Design notes: a 66-residue minibinder against a YokE-like PH domain

The target was the YokE-like PH domain-containing protein from Bacillota.

Target sequence: MTFYEQMVPLLSNLLEIGETLKAPIYGTLLQKKRNYTFGYLGLSENAILVSLLQGDSKKLKGTNRIPFSSIQKTKVRKSLFPLQYILQIYLTDGDMIKFRISKKVYGFATQEENLDIFLNKMKTYT
Starting binder: ESIEELAKEASKYSTKEQIEKILKAMAKSPEYKGYSREELAFDLIVQVNILFGPEEAQKVKKILEQ

Co-folded model of the target and the binder:
Amino acid sequence: MTFYEQMVPLLSNLLEIGETLKAPIYGTLLQKKRNYTFGYLGLSENAILVSLLQGDSKKLKGTNRIPFSSIQKTKVRKSLFPLQYILQIYLTDGDMIKFRISKKVYGFATQEENLDIFLNKMKTYT
Amino acid sequence: ESIEELAKEASKYSTKEQIEKILKAMAKSPEYKGYSREELAFDLIVQVNILFGPEEAQKVKKILEQ
């Protein structure tokens, strides 16, 4: 199983009954002290689905399910580095989660199409 | 903006001059405020790996080690 073949299974494990997985993408969780955590993001009908990986391995480090109802607002902007977007998700509890997501990902041909869908959904919470 | 165009293609990471130009532009950006040169170089290698794959990232890494 290639690195990206686990994307759909790992994200689908976060679905609730009756939900479907949309727009799976590869991205980077940006953390304090310039720590980088790579992972998969996806959408369900009700939530952002996040599966974080141990380094560049196939092993799961952690998961997060971010209900759309917990989102106060989002910000989407282009990164300085080309083909990169910065997505900031502001939660109703005051927390902020920040991702850097490339429009193109080597070895994952559907990244650009799925990112367009993903970011269009995010922009509805401005 | 000029850095965005410079870094668009894999061929733009082929020489030390190109890489140093990109690192210099990164260092001036608010996005990288407080980054050391080593942290900038690491992030550049990460970005090249994501966009263009591990072979291209390794080429950039070797150039930076010269």

All structures and binding outcomes here were computed from models, and none has been tested at the bench.

The first design carried E4D, S29K and F52I. In the starting binder, E4 on helix 1 lay against the target's P82, S29 in a loop sat against L80, and F52 on helix 3 grazed Y106. If I had to sum up E4D + S29K + F52I in a word, it'd be worse, and by a large predicted margin. The model no longer gave a reliable placement, so no new contacts could be read. One possible reason is that S29K set a charged side chain beside greasy L80. The starting binder remained the running best.

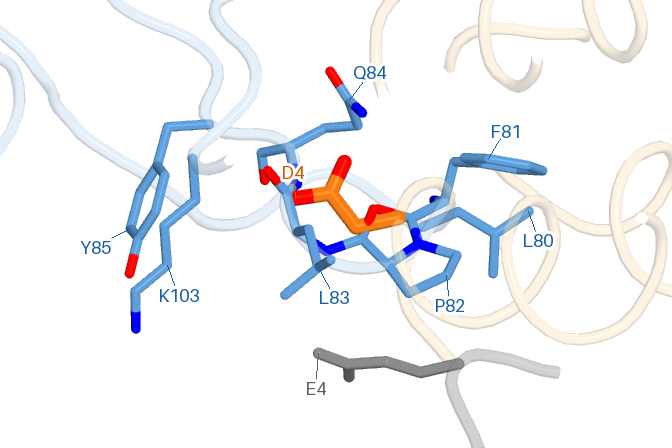
E4D laid onto the earlier design's pose, with the old side chain gray, the new one orange and target residues including L80, F81 and P82 blue. Only one of the repeated predictions is pictured each time, with dashes for its possible hydrogen bonds; the text counts only contacts that most of the models share.

Next came Q47A, L51R and G53Y. On helix 3, Q47 packed against the target's F81, Q84 and R100 and hydrogen-bonded to Q84; L51 covered F81, L83 and K104. G53, in a loop, only brushed Y106. Q47A + L51R + G53Y vs. the running best: far weaker, as predicted. The binding pose could not be trusted. L51R probably hurt by bringing a positive charge toward K104, though the three mutations were not separated. The running best was unchanged.

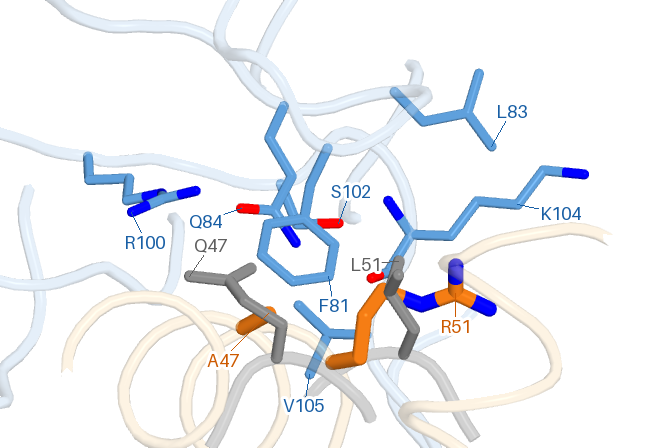
L51R and Q47A near target residues F81, Q84, R100 and K104.

The following design had E4W, E31L and G34Y. E4 touched the target's P82. E31, in a loop, hydrogen-bonded to S79 and to the backbone of L80, while G34 used its own backbone to hydrogen-bond to R34. Logged E4W + E31L + G34Y. Predicted affinity for the target: much worsened. No dependable interface emerged. Leucine at 31 cannot make side-chain hydrogen bonds, a likely part of the loss. The starting binder still led.

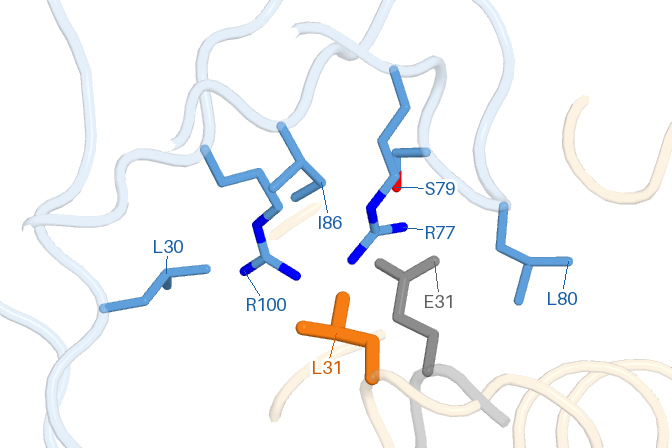
E31L beside target residues S79, L80 and R100.

F42Q and F52Y were then tried together on helix 3. F42 packed against the target's Y36, and F52 lightly touched Y106. If I had to sum up F42Q + F52Y in a word, it'd be worse, by prediction. Q42 held no lasting contact and Y52 still only grazed Y106. E31 gained a salt bridge with R100, but Q47 lost its packing there. The smaller, polar Q42 may have given up useful contact with Y36. The pair was not kept.

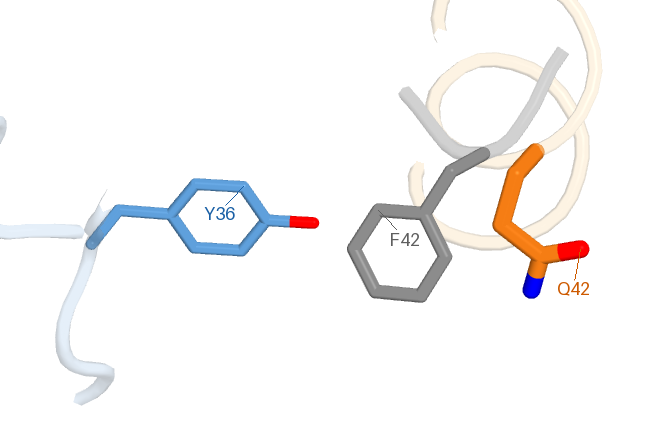
F42Q facing target residue Y36.

S29A, L44Y and Q47R made up the next design. S29 rested on the target's L80, L44 on F81, and Q47 on F81, Q84 and R100, with a hydrogen bond to Q84. S29A + L44Y + Q47R vs. the running best: weaker, on the model's estimate. A29 stayed against L80, but Y44 lost F81. R47 kept its hydrogen bond to Q84 while sitting near R100, where two positive charges would be expected to repel. The running best held.

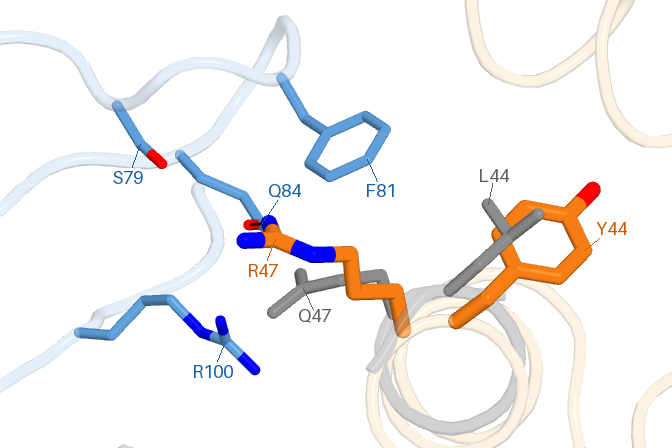
Q47R and L44Y near target residues F81, Q84 and R100.

A25L, E31R and L51Y followed. A25 on helix 2 just reached the target's L80; E31 hydrogen-bonded to S79 and the L80 backbone; L51 packed against F81, L83 and K104. Logged A25L + E31R + L51Y. Predicted affinity for the target: much worsened. The placement was unreliable. As with E31L, the acid at 31 was gone, which may have mattered, but the set cannot assign blame. Nothing was carried forward.

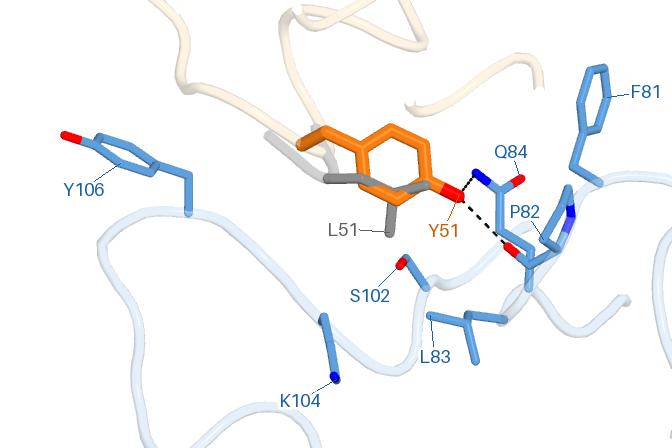
L51Y with target residues including F81, P82, S102 and K104.

The next pair was I50Q and L51F. I50 shared a backbone-to-backbone hydrogen bond with the target's Y106, and L51 covered F81, L83 and K104. If I had to sum up I50Q + L51F in a word, it'd be worse, again a prediction. Q50 kept the backbone bond, packed against Y26 and hydrogen-bonded to T28. F51, however, held only L83, and E31 lost its contacts with S79. Those losses may have outweighed the new polar contact. The starting binder stayed in front.

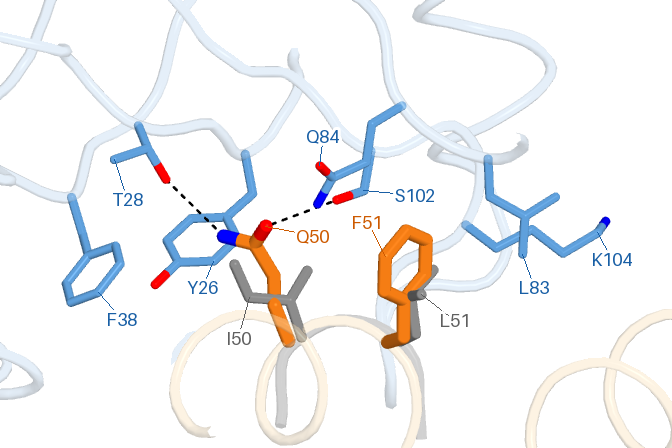
I50Q and L51F near target residues Y26, T28, L83 and K104.

I3F, E39K and G53V came next. I3 on helix 1 packed against the target's L80, E39 on helix 3 formed a salt bridge with R34, and G53 skimmed Y106. I3F + E39K + G53V vs. the running best: far weaker in the predictions. No trustworthy pose came back. E39K replaced an attraction to R34 with a likely repulsion, a plausible cause that does not settle what I3F did. The running best did not change.

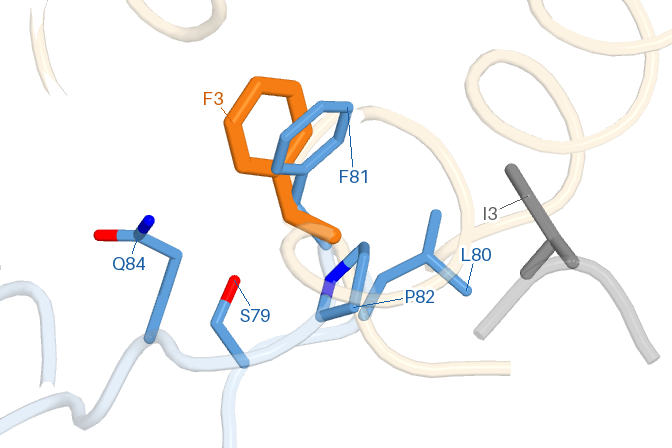
I3F laid onto the earlier design's pose, near target residues L80, F81 and P82.

Then E31H, V46L and F52L were combined. E31 hydrogen-bonded to the target's S79 and to L80's backbone, V46 packed against F38, and F52 lightly met Y106. Logged E31H + V46L + F52L. Predicted affinity for the target: much worsened. The model was unsure where the binder sat. Histidine lacks the steady negative charge of glutamate, which may have counted in this basic neighborhood. The mutations were dropped.

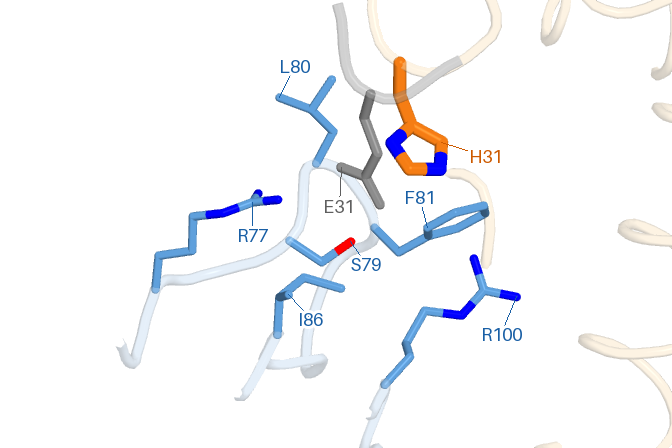
E31H near target residues R77, S79, L80 and R100.

A7F and L51Y were paired next. A7 on helix 1 packed against the target's F81 and P82; L51 on helix 3 covered F81, L83 and K104. If I had to sum up A7F + L51Y in a word, it'd be better, at least as modeled. F7 stayed on F81 and P82. Y51 packed against F81, P82, S102 and K104, and hydrogen-bonded to S102 and the backbone of P82. An aromatic ring with a hydroxyl probably suited this mixed greasy and polar patch. Both mutations became part of the running best.

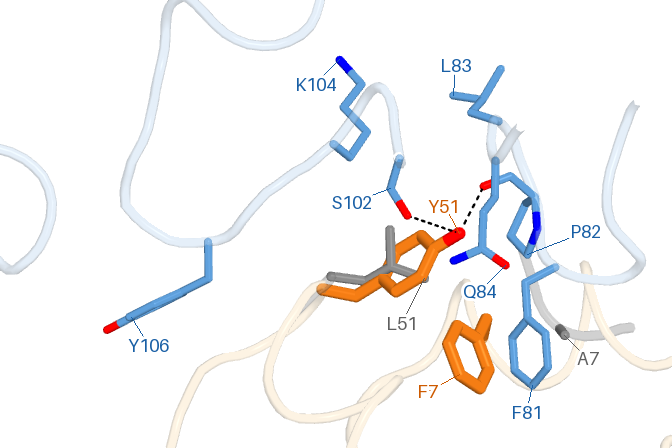
L51Y and A7F around target residues F81, P82, S102 and K104.

Onto that design went I3F, F42Q and I45T. I3 packed against the target's L80 and F81, F42 against Y36, and I45 made no lasting contact. I3F + F42Q + I45T vs. the running best: stronger, by prediction. F3 kept both its partners, Q42 let go of Y36, T45 remained without contact, and I50 gained packing against Y26. The larger aromatic F3 may have helped cover the greasy loop. All three mutations were carried forward, with their separate effects unknown.

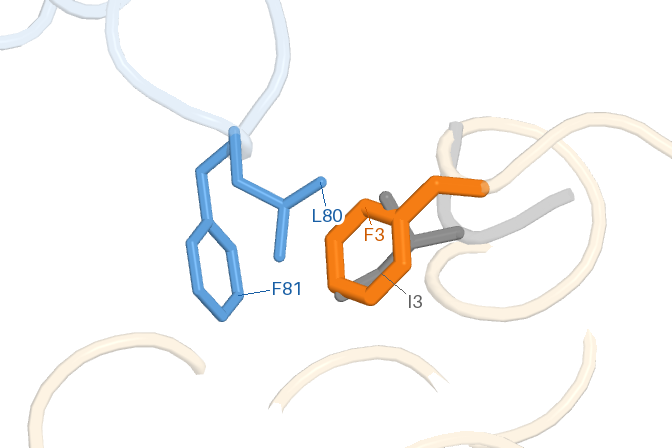
I3F against target residues L80 and F81.

F3P, E4Q and S29D were introduced next. F3 packed against the target's L80 and F81, E4 against P82, and S29 against L80. Logged F3P + E4Q + S29D. Predicted affinity for the target: much worsened. P3 kept L80 but lost F81. Q4 touched L80 and P82 and gained a hydrogen bond to L80's backbone, while D29 still met L80. Losing the aromatic ring at 3 is a likely contributor. The running best was retained.

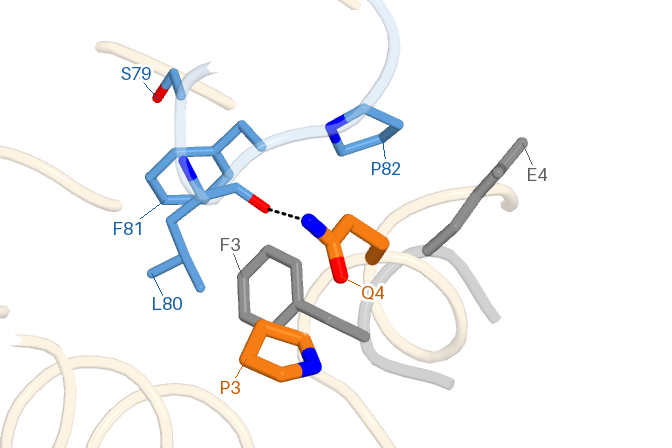
E4Q and F3P near target residues L80, F81 and P82.

Q47K, N49E and Y51F changed helix 3. Q47 packed against the target's F81 and hydrogen-bonded to Q84; N49 just reached Y106; Y51 packed against F81, P82, S102 and K104, with hydrogen bonds to S102 and P82's backbone. If I had to sum up Q47K + N49E + Y51F in a word, it'd be worse, with a large predicted drop. The pose was not dependable. Without its hydroxyl, F51 could not replace those hydrogen bonds, which may explain some of the loss. No mutation was kept.

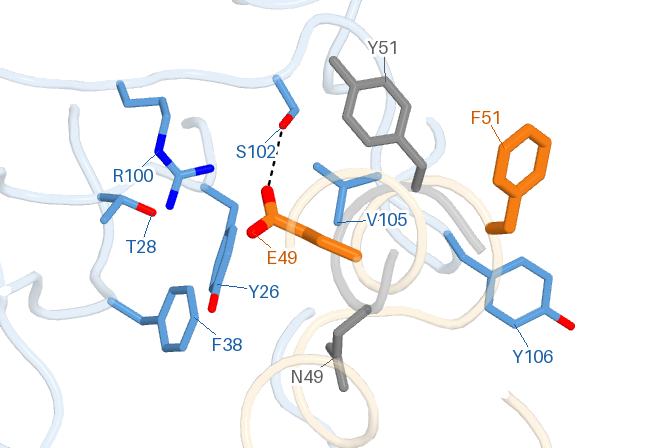
Y51F and N49E near target residues R100, S102, V105 and Y106.

F7L, Y32W and Y35A came together. F7 covered the target's F81 and P82, Y32 in a loop packed against L80 and F81, and Y35 lay against R34. F7L + Y32W + Y35A vs. the running best: far weaker, according to the model. No reliable contacts could be listed. Alanine at 35 leaves little surface for R34, one probable weakness among the three. The running best stayed put.

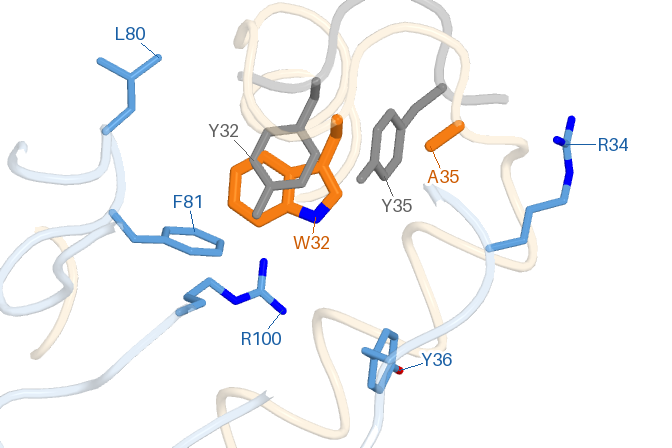
Y32W and Y35A near target residues R34, L80, F81 and R100.

The next set was F3E, D43F and Y51A. F3 packed against the target's L80 and F81. D43 hydrogen-bonded to Y36 and formed a salt bridge with R100, while Y51 held F81, P82, S102 and K104. Logged F3E + D43F + Y51A. Predicted affinity for the target: much worsened. E3 kept only L80, F43 packed against R100, and A51 kept only K104. E31 gained salt bridges with R77 and R100, but D43's charge pairing was gone, a likely cost. The set was set aside.

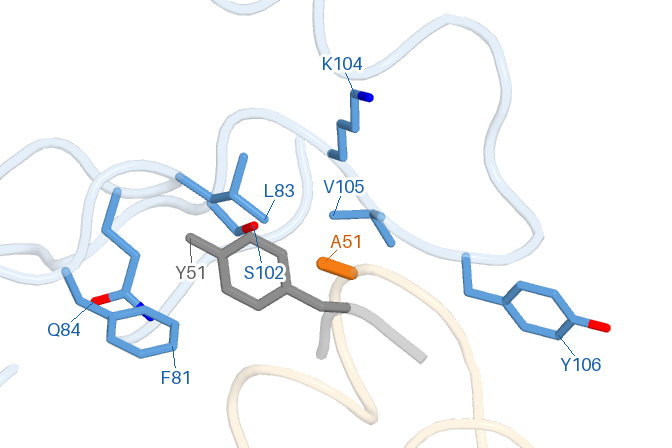
Y51A near target residues F81, S102, K104 and Y106.

Y13N, G34M and F52Y followed. Y13, in a loop, had no lasting contact; G34's backbone hydrogen-bonded to the target's R34; F52 grazed Y106. If I had to sum up Y13N + G34M + F52Y in a word, it'd be better, as predicted. N13 remained without contact, M34 kept the backbone bond and Y52 still grazed Y106. M26 lost L80 and L44 lost F81, so the contacts do not explain the gain. All three mutations joined the running best.

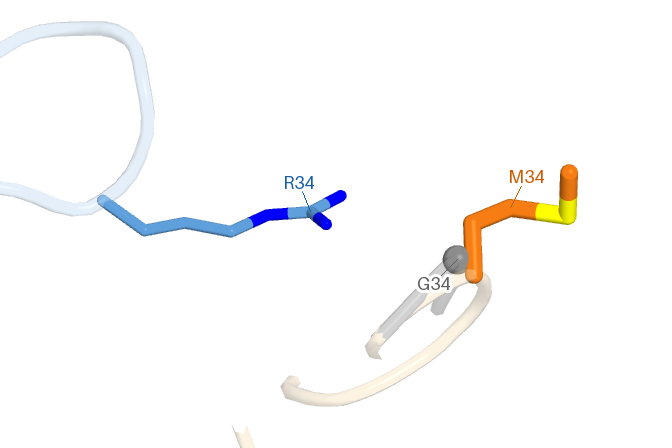
G34M beside target residue R34.

Y32F, V48A and Y51A were tried on that design. Y32 packed against the target's L80 and F81, V48 touched nothing steadily, and Y51 held F81, P82, S102 and K104, with hydrogen bonds to S102 and P82's backbone. Y32F + V48A + Y51A vs. the running best: far weaker in the modeled comparison. F32 only skimmed R100, and A51 had just slight contacts. The small, nonpolar A51 probably could not stand in for tyrosine. The running best was kept.

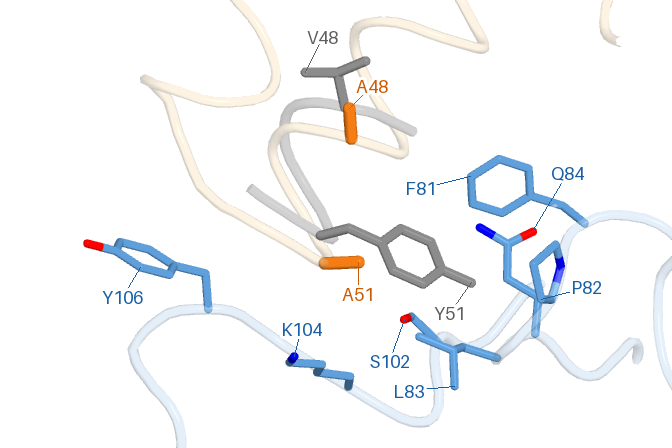
Y51A and V48A near target residues F81, P82, S102 and K104.

Another design joined Q47S with Y52L. Q47 packed against the target's F81 and hydrogen-bonded to Q84; Y52 grazed Y106. Logged Q47S + Y52L. Predicted affinity for the target: much worsened. S47 kept F81 but lost Q84, and L52 still only skimmed Y106. Elsewhere, D43 lost Y36 and Y51 lost F81. Serine's shorter side chain may not have reached Q84. Neither mutation was adopted.

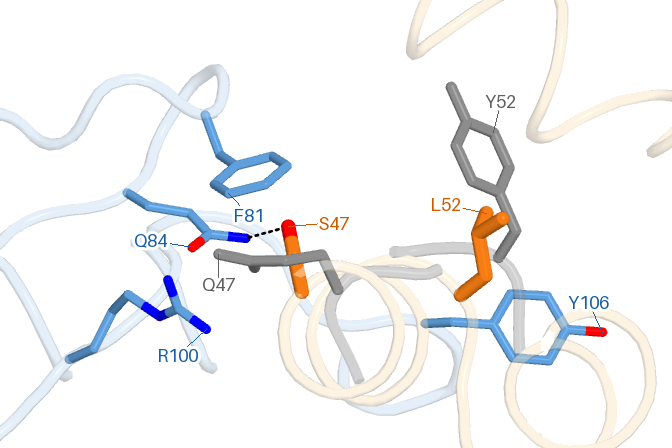
Q47S and Y52L near target residues F81, Q84 and Y106.

The overall best was therefore the design completed by Y13N, G34M and F52Y, which also carried I3F, A7F, F42Q, I45T and L51Y. It was predicted to bind far better than the starting binder.

Final binder: ESFEELFKEASKNSTKEQIEKILKAMAKSPEYKMYSREELAQDLTVQVNIYYGPEEAQKVKKILEQ

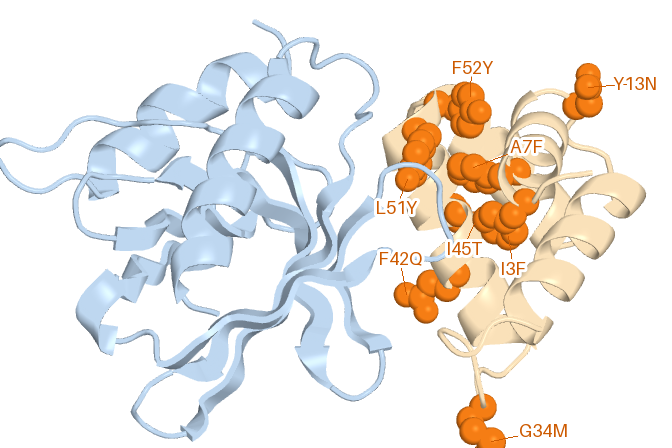
The whole final complex, with the target pale blue, the binder pale orange and the side chains that differ from the start shown as orange spheres.

For this target, the predictions favored a binder that covers the greasy L80–F81–P82 loop while pairing acids with nearby arginines. Binder positions 3 and 7 carried much of that cover, and phenylalanine served at both in the final design. Proline or glutamate at 3, and leucine at 7, appeared only in sets that lost. I3F itself appeared in one losing set and one winning set, so its value depended on its company or background.

Position 51 had the clearest pattern. Tyrosine combined ring packing with hydrogen bonds to S102 and the P82 backbone, and every design that replaced it with phenylalanine or alanine was predicted far worse. Still, L51Y failed once alongside A25L and E31R, and no design tested it alone.

The predictions favored keeping acids at 31, 39 and 43: E31 for S79 and the L80 backbone, E39 for R34, and D43 for Y36 and R100. Every replacement tried there was in a losing set. Glutamine was the best choice seen at 47, where it met F81 and Q84; alanine, arginine, lysine and serine all came with losses. Y35 also looked worth keeping for its packing against R34.

Some positions remain open. F42Q and F52Y lost together but each later joined a winning set, and methionine at 34 was accepted where tyrosine had failed in different company. The main things to avoid were extra positive charge near R34, R100 or K104, and small side chains where an aromatic ring covers the loop. Because most mutations came in groups, these are leanings to test one at a time.